# Substitutions in a minibinder against Anabaena CcbP

The target is CcbP, a calcium-binding protein from Anabaena.

Target sequence: MENKKIQQTNKSREKRIYDEIIVDCYDEIEQMMGWWYYLDNTLKFPFTAKCIKTKNISPLKIGETVKAIGMGALEDCESDMFVIIEWCGRKLGVPFAQLEPAKSHTQAGQVAEDWRYWSRH

Starting binder: MKEEAKKQLIELIRKGPMEVMFYKAAVRRGFRRGLTVEDFKEVAETLKKYGLLPEEMIEKLEEAIKEAQ

In silico complex, binder last:
């Protein structure tokens, strides 16, 4: 039962990605533009999120809570998706893959899982 | 599907960098999603009408549309 639910969830996720988000994209530039548009329109900023992994380019530590307030500029998202967060009284861009939206933000949580799924594969 | 493709094109061009390479990528995908030259002309007219893109860049968008035909 658990494996069957995971398998069906992944099938649904792949359908959203390949039939909607990056439909008719041929190259990486087009795929990143499709993802940026999707994230910008579905994340419903602002939302609270927790850091779940470290990245060399980011000061966040695992467990830190932040408020995501918008997408990073499209030109900055050519090879990764960045979100703008409020952190220590400042605003900065961090990789979206670092963040797990709070469970009260169900759609943002699904979108984060979709992005981590695709960007890993 | 066609209306969503036009809406996405407008938003990507409006919010993206003013660079011909991005316009060409957005236009190529638009054709693959079934947009026609007339659809692209309508998009360019919308961007021009509402002042969403400088005239110089409207011309570059129009050139990208012609090249992708």
């Amino acid at each position: 039962m658990e494996n069957k639910k995971i398998q069906q969830t992944n099938k649904s996720r792949e359908k959203r990605i390949y039939d909607e988000i990056i439909v008719d994209c041929y190259d990486e530039i087009e795929q990143m533009m499709g993802w940026w548009y999707y994230l910008d329109n579905t994340l419903k900023f602002p939302f609270t999120a927790k850091c779940i992994k470290t990245k060399n380019i980011s000061p966040l530590k695992i467990g830190e809570t932040v408020k995501a307030i918008g997408m990073g500029a499209l030109e900055d998202c050519e090879s990764d998706m960045f979100v703008i967060i409020e952190w220590c009284g400042r605003k900065l861009g961090v990789p979206f893959a670092q963040l797990e939206p709070a469970k009260s933000h169900t759609q943002a949580g699904q979108v984060a899982e979709d992005w981590r799924y695709w960007s890993r594969h | 599907m066609k209306e969503e493709a036009k809406k996405q094109l407008i938003e990507l061009i409006r919010k993206g960098p003013m660079e011909v390479m991005f316009y060409k990528a957005a236009v190529r995908r638009g054709f693959r999603r079934g947009l026609t030259v007339e659809d692209f002309k309508e998009v360019a007219e919308t961007l021009k009408k509402y002042g969403l893109l400088p005239e110089e860049m409207i011309e570059k968008l129009e050139e990208a549309i012609k090249e992708a035909q």

All structures and outcomes here are computed predictions, untested by experiment.

## Q8K and L12R

What happens when the binder's first helix takes Q8K and L12R? Predicted affinity falls sharply. Q8 rests on the target's Y37 and L12 on its M33, whereas the variant has no reliable pose. Charged side chains may suit this aromatic and nonpolar surface poorly.

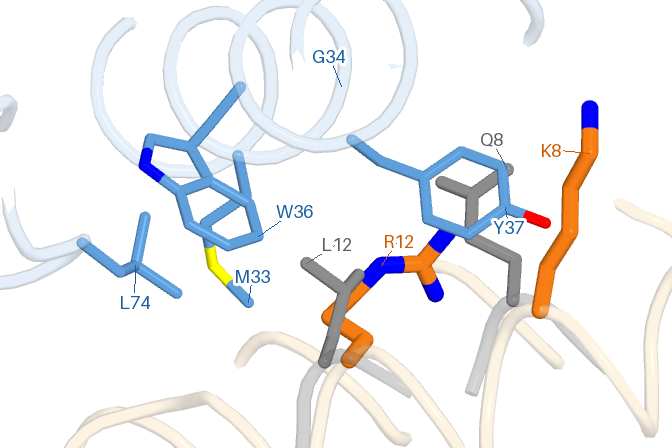
L12R and Q8K overlaid on the earlier pose near M33 and Y37, with old side chains gray, new ones orange and target residues blue. These views use one predicted model apiece and draw its polar contacts as dashes; only those that persist from model to model count as bonds in the text.

## F22Y, R29P and R33E

How do F22Y, R29P and R33E in the second helix fare? The design is far less likely to bind, by the model. F22 touches the target's M33, L74 and E78, R29 hydrogen-bonds to its backbone, and R33 meets its D24. Proline may distort the helix and glutamate repel D24, but their effects cannot be separated.

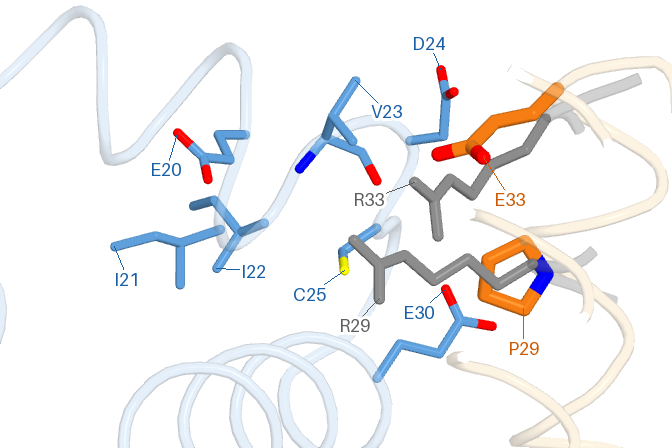
R29P and R33E overlaid on the earlier pose near target V23, D24 and C25.

## E11D, E19K and F22Q

What do E11D, E19K and F22Q do together? They are predicted to stabilize the complex, giving the best design so far. In the first helix, D11 adds a hydrogen bond to the target's Y37. In the loop, where E19 had no lasting contact, K19 forms a salt bridge with target E78. Q22 stays against M33 and hydrogen-bonds to the backbone of L74. Any of these polar links could contribute.

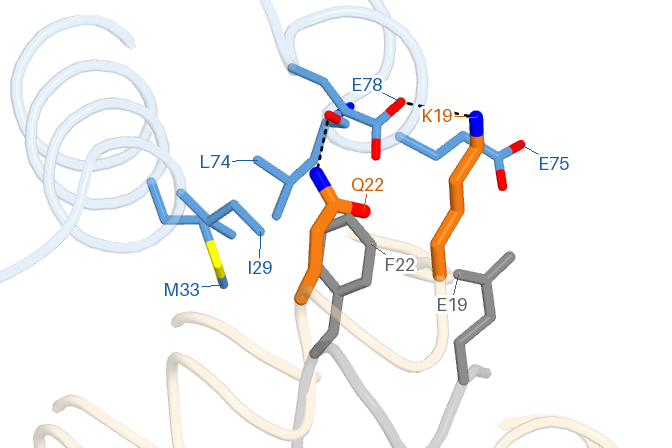
F22Q and E19K beside target M33, L74, E75 and E78.

## M18S and K19E

Do the loop substitutions M18S and K19E help? They are predicted to be very harmful. M18 lies against the target's M33 and L74, which serine is probably too small to cover. K19E puts a negative charge back beside target E75 and E78.

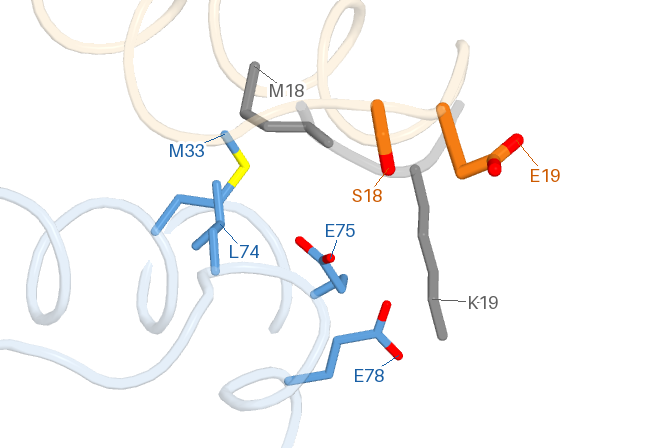
M18S and K19E beside target M33, L74, E75 and E78.

## K19W and Q22L

What follows from K19W and Q22L? The variant is predicted to bind much worse, with no dependable placement. Tryptophan cannot form the salt bridge to target E78, nor can leucine's side chain hydrogen-bond to L74. Extra hydrophobicity seems a poor exchange here.

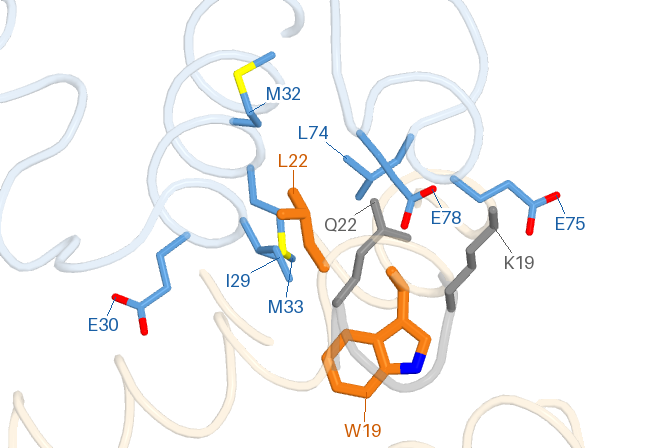
Q22L and K19W overlaid on the earlier pose near target M33, L74 and E78.

## A25L, A26E and R28Q

How does the second helix respond to A25L, A26E and R28Q? Predicted affinity drops steeply. A25 sits against the target's I29 and E30, where leucine may not fit. A26 only grazes M33, and glutamate would bring charge beside it. R28Q removes salt bridges to D27 and E30.

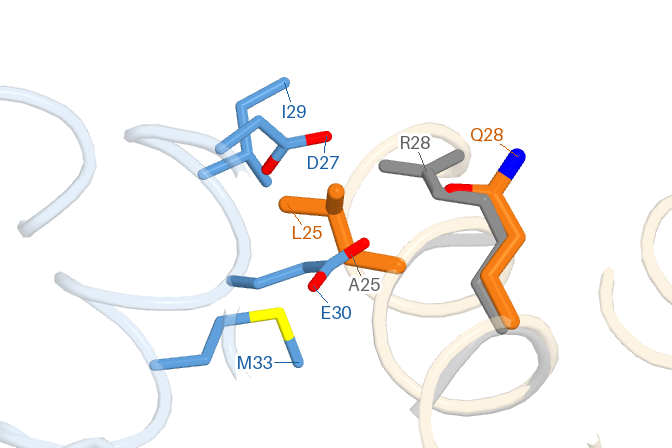
A25L and R28Q overlaid on the earlier pose near target D27, I29 and E30.

## M18T, R28W and R33W

What is the effect of M18T, R28W and R33W? Together they are predicted to destabilize the complex severely. Threonine has less reach toward the target's M33 and L74, while the tryptophans replace positive charges facing its D24, D27 and E30. Lost charge pairing is one plausible cause.

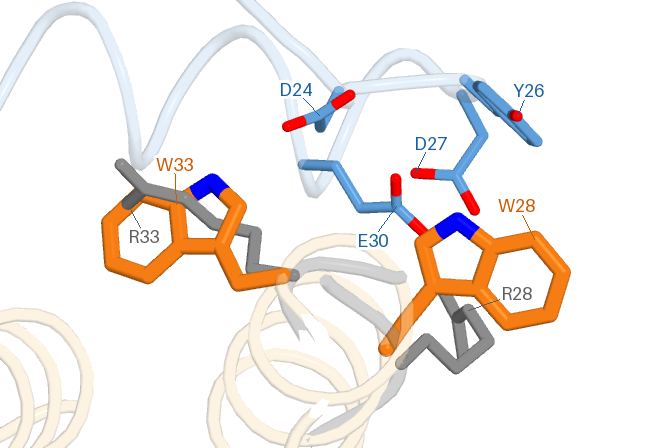
R28W and R33W overlaid on the earlier pose near target D24, D27 and E30.

## L12V, K19R and R29W

How do L12V, K19R and R29W compare with the best design so far? They are predicted to bind worse. V12 keeps the target's Y37 but loses L74. W29 still touches D24 but gives up C25 and the hydrogen bond to V23's backbone. R19 preserves the E78 salt bridge and adds a hydrogen bond to E75's backbone, so the other substitutions seem likelier causes.

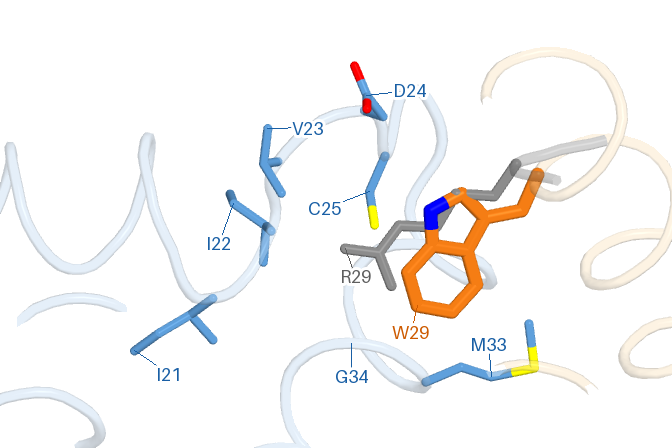
R29W beside target V23, D24 and C25.

## A5V and L12F

What comes of A5V and L12F in the first helix? Predicted affinity rises, and both are kept. F12 adds the target's M33 to leucine's contacts with Y37 and L74, perhaps because the ring spans more of this hydrophobic patch. Position 5 stays off the interface, though an indirect contribution is possible.

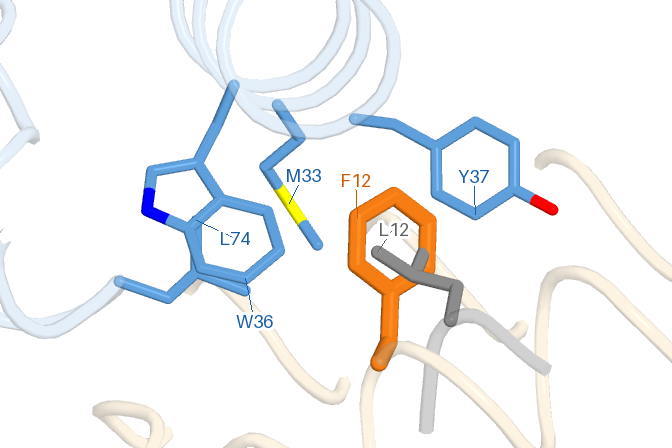
L12F beside target M33, W36, Y37 and L74.

## Q8E and F12L

Where do Q8E and F12L take this design? It becomes much less likely to bind, by the model. Q8E places a charge beside the target's Y37, and F12L removes the ring touching M33, Y37 and L74. With no trustworthy pose, the cause is unclear.

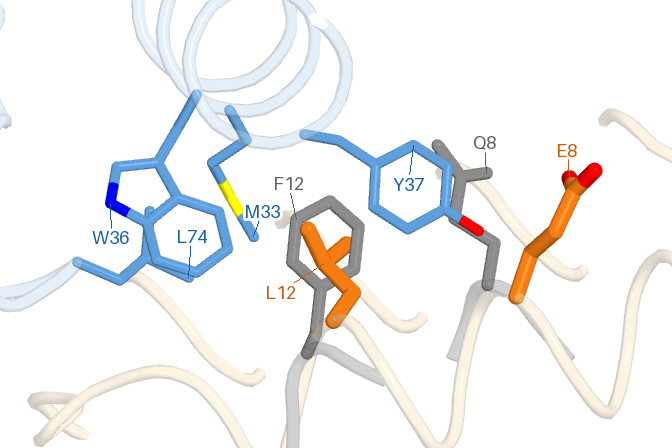
F12L and Q8E overlaid on the earlier pose near target M33, Y37 and L74.

## Q8E, F12L and A44V

Does combining Q8E and F12L with A44V change matters? This variant, too, is predicted to bind far worse than the best design so far. A44 lies in the third helix, without stable target contact, and valine there does not offset the pair facing Y37.

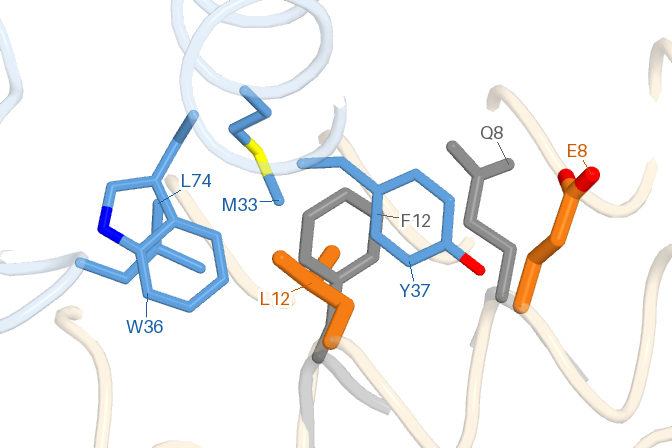
F12L and Q8E overlaid on the earlier pose beside target W36 and Y37.

## F12L and K19W

What about F12L with K19W? Predicted affinity falls a long way. Besides shrinking the side chain on the hydrophobic patch, this round removes the salt bridge to target E78, as did the earlier round containing K19W.

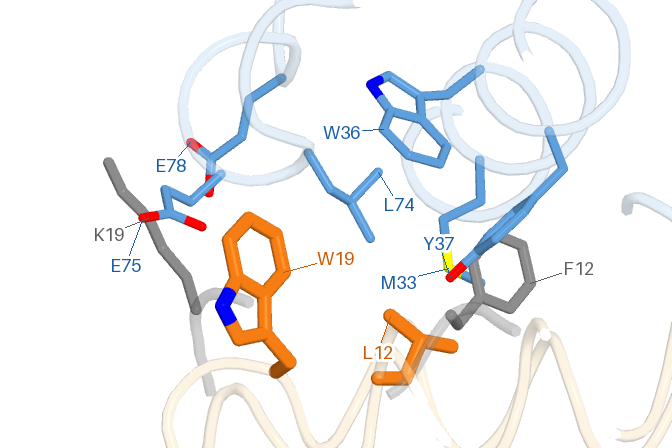
F12L and K19W overlaid on the earlier pose near target Y37, L74 and E78.

## F12L and A44V

How do F12L and A44V fare as a pair? They are predicted to be helpful, and become part of the best design so far. L12 touches the target's W36, Y37 and L74, while binder M18 gains contact with M33. V44 makes no lasting target contact, and the contacts do not clearly explain the gain. Phenylalanine is evidently dispensable. The earlier triple substitution differs only by Q8E, which is therefore predicted to be harmful in this background.

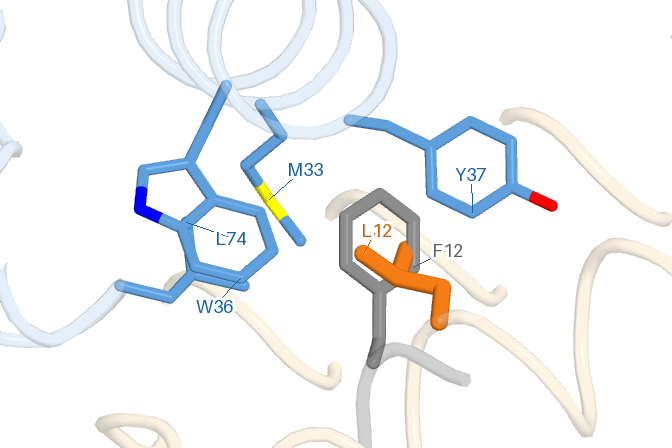
F12L beside target M33, W36, Y37 and L74.

## D11H, P17A and R32F

What results from D11H, P17A and R32F? The model makes binding far less likely. D11 hydrogen-bonds to the target's Y37. P17 only brushes E75 but may shape the binder's loop. In the second helix, R32 pairs with E30 and hydrogen-bonds to D24's backbone, neither of which phenylalanine's ring can do.

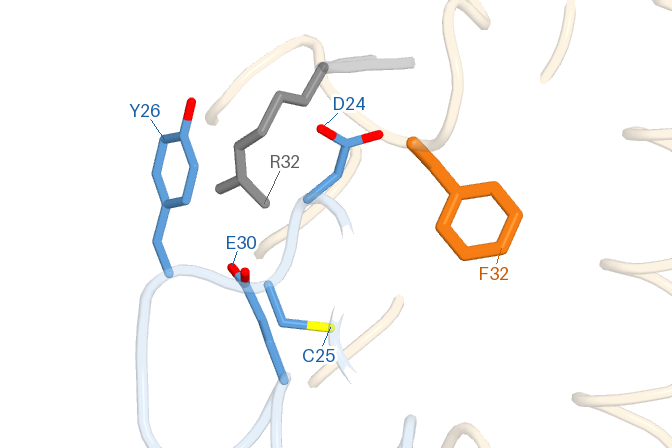
R32F overlaid on the earlier pose near target D24, Y26 and E30.

## K15G and R33T

How does the binder take K15G and R33T? They are predicted to destabilize the complex greatly. K15, in the first helix, lies along the target's W36 and Y37 and pairs with D40, while R33 pairs with D24. Both salt bridges become impossible, and glycine may also loosen the helix.

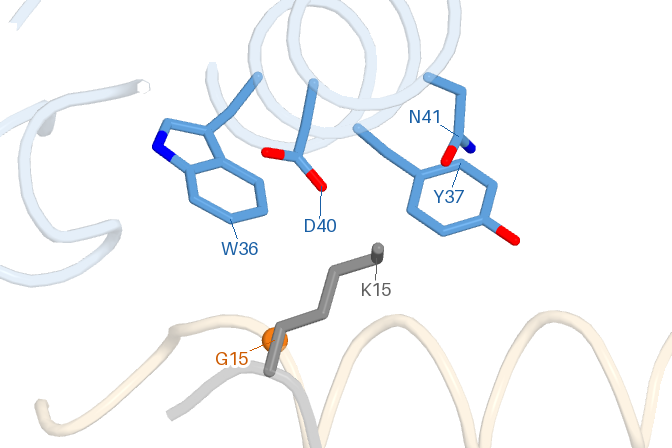
K15G overlaid on the earlier pose near target W36, Y37 and D40.

## M1N, Q8E and V20L

What do M1N, Q8E and V20L bring? The design is predicted to bind better, and all three are carried forward. E8 rests on the target's Y37, which Q8 was only skimming, and binder K15 gains a hydrogen bond to N41. Neither N1 at the terminus nor L20 in the second helix holds a target contact. Yet only they distinguish this design from the Q8E, F12L and A44V variant, so one or both apparently make E8 acceptable. The contacts do not reveal how.

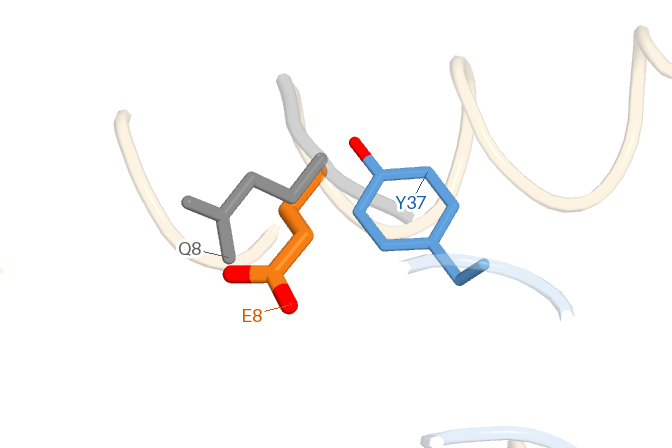
Q8E beside target Y37.

## E8D, R28A and R29E

What happens with E8D, R28A and R29E? Predicted affinity falls heavily. Aspartate shortens the side chain touching target Y37, and alanine removes the salt bridges to D27 and E30. Glutamate cannot donate R29's side-chain hydrogen bonds and probably repels D24.

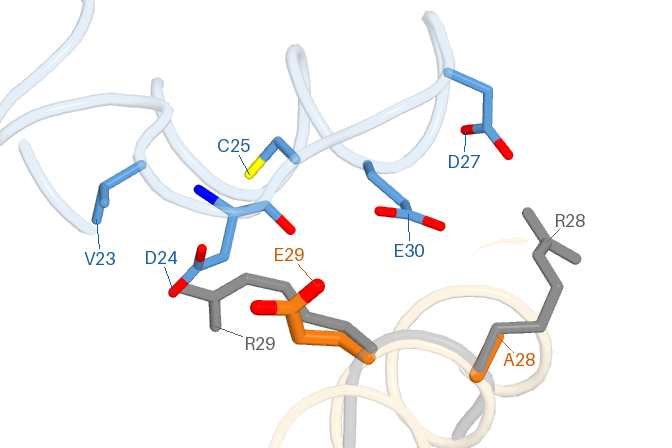
R29E and R28A overlaid on the earlier pose near target D24, D27 and E30.

## What this target wants

The best design overall comes from the M1N, Q8E and V20L round, and also carries A5V, E11D, E19K, F22Q and A44V. It is predicted to bind far better than the starting binder, with a confidently modelled interface.

Final binder: NKEEVKKELIDLIRKGPMKLMQYKAAVRRGFRRGLTVEDFKEVVETLKKYGLLPEEMIEKLEEAIKEAQ

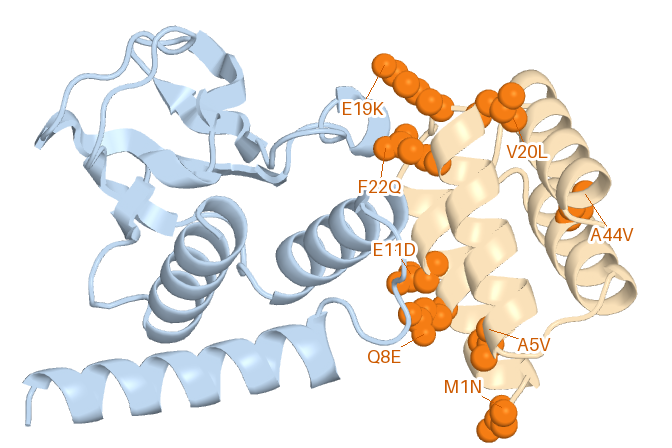
The final complex, with the target pale blue, the binder pale orange and side chains that differ from the start as orange spheres.

The predictions favor positive side chains facing the target's acidic residues: binder K15 at D40, K19 at E78, R28 at D27 and E30, and R32 at E30. Binder R29 and R32 also hydrogen-bond to the target backbone around V23 and D24.

On the target's hydrophobic surface, they favor leucine or phenylalanine at binder position 12 against Y37, M18 against M33 and L74, and M21 and a small A25 against I29. Polar partners fit at the edges, with binder D11 hydrogen-bonding to Y37 and Q22 to the backbone of L74. Glutamate at position 8 depends on the surrounding sequence.

The predictions argue against removing or reversing those positive charges, replacing them with bulky aromatics, shortening M18, or putting proline or glycine in the contact helices. Because substitutions came in groups, these cautions describe patterns rather than individual effects.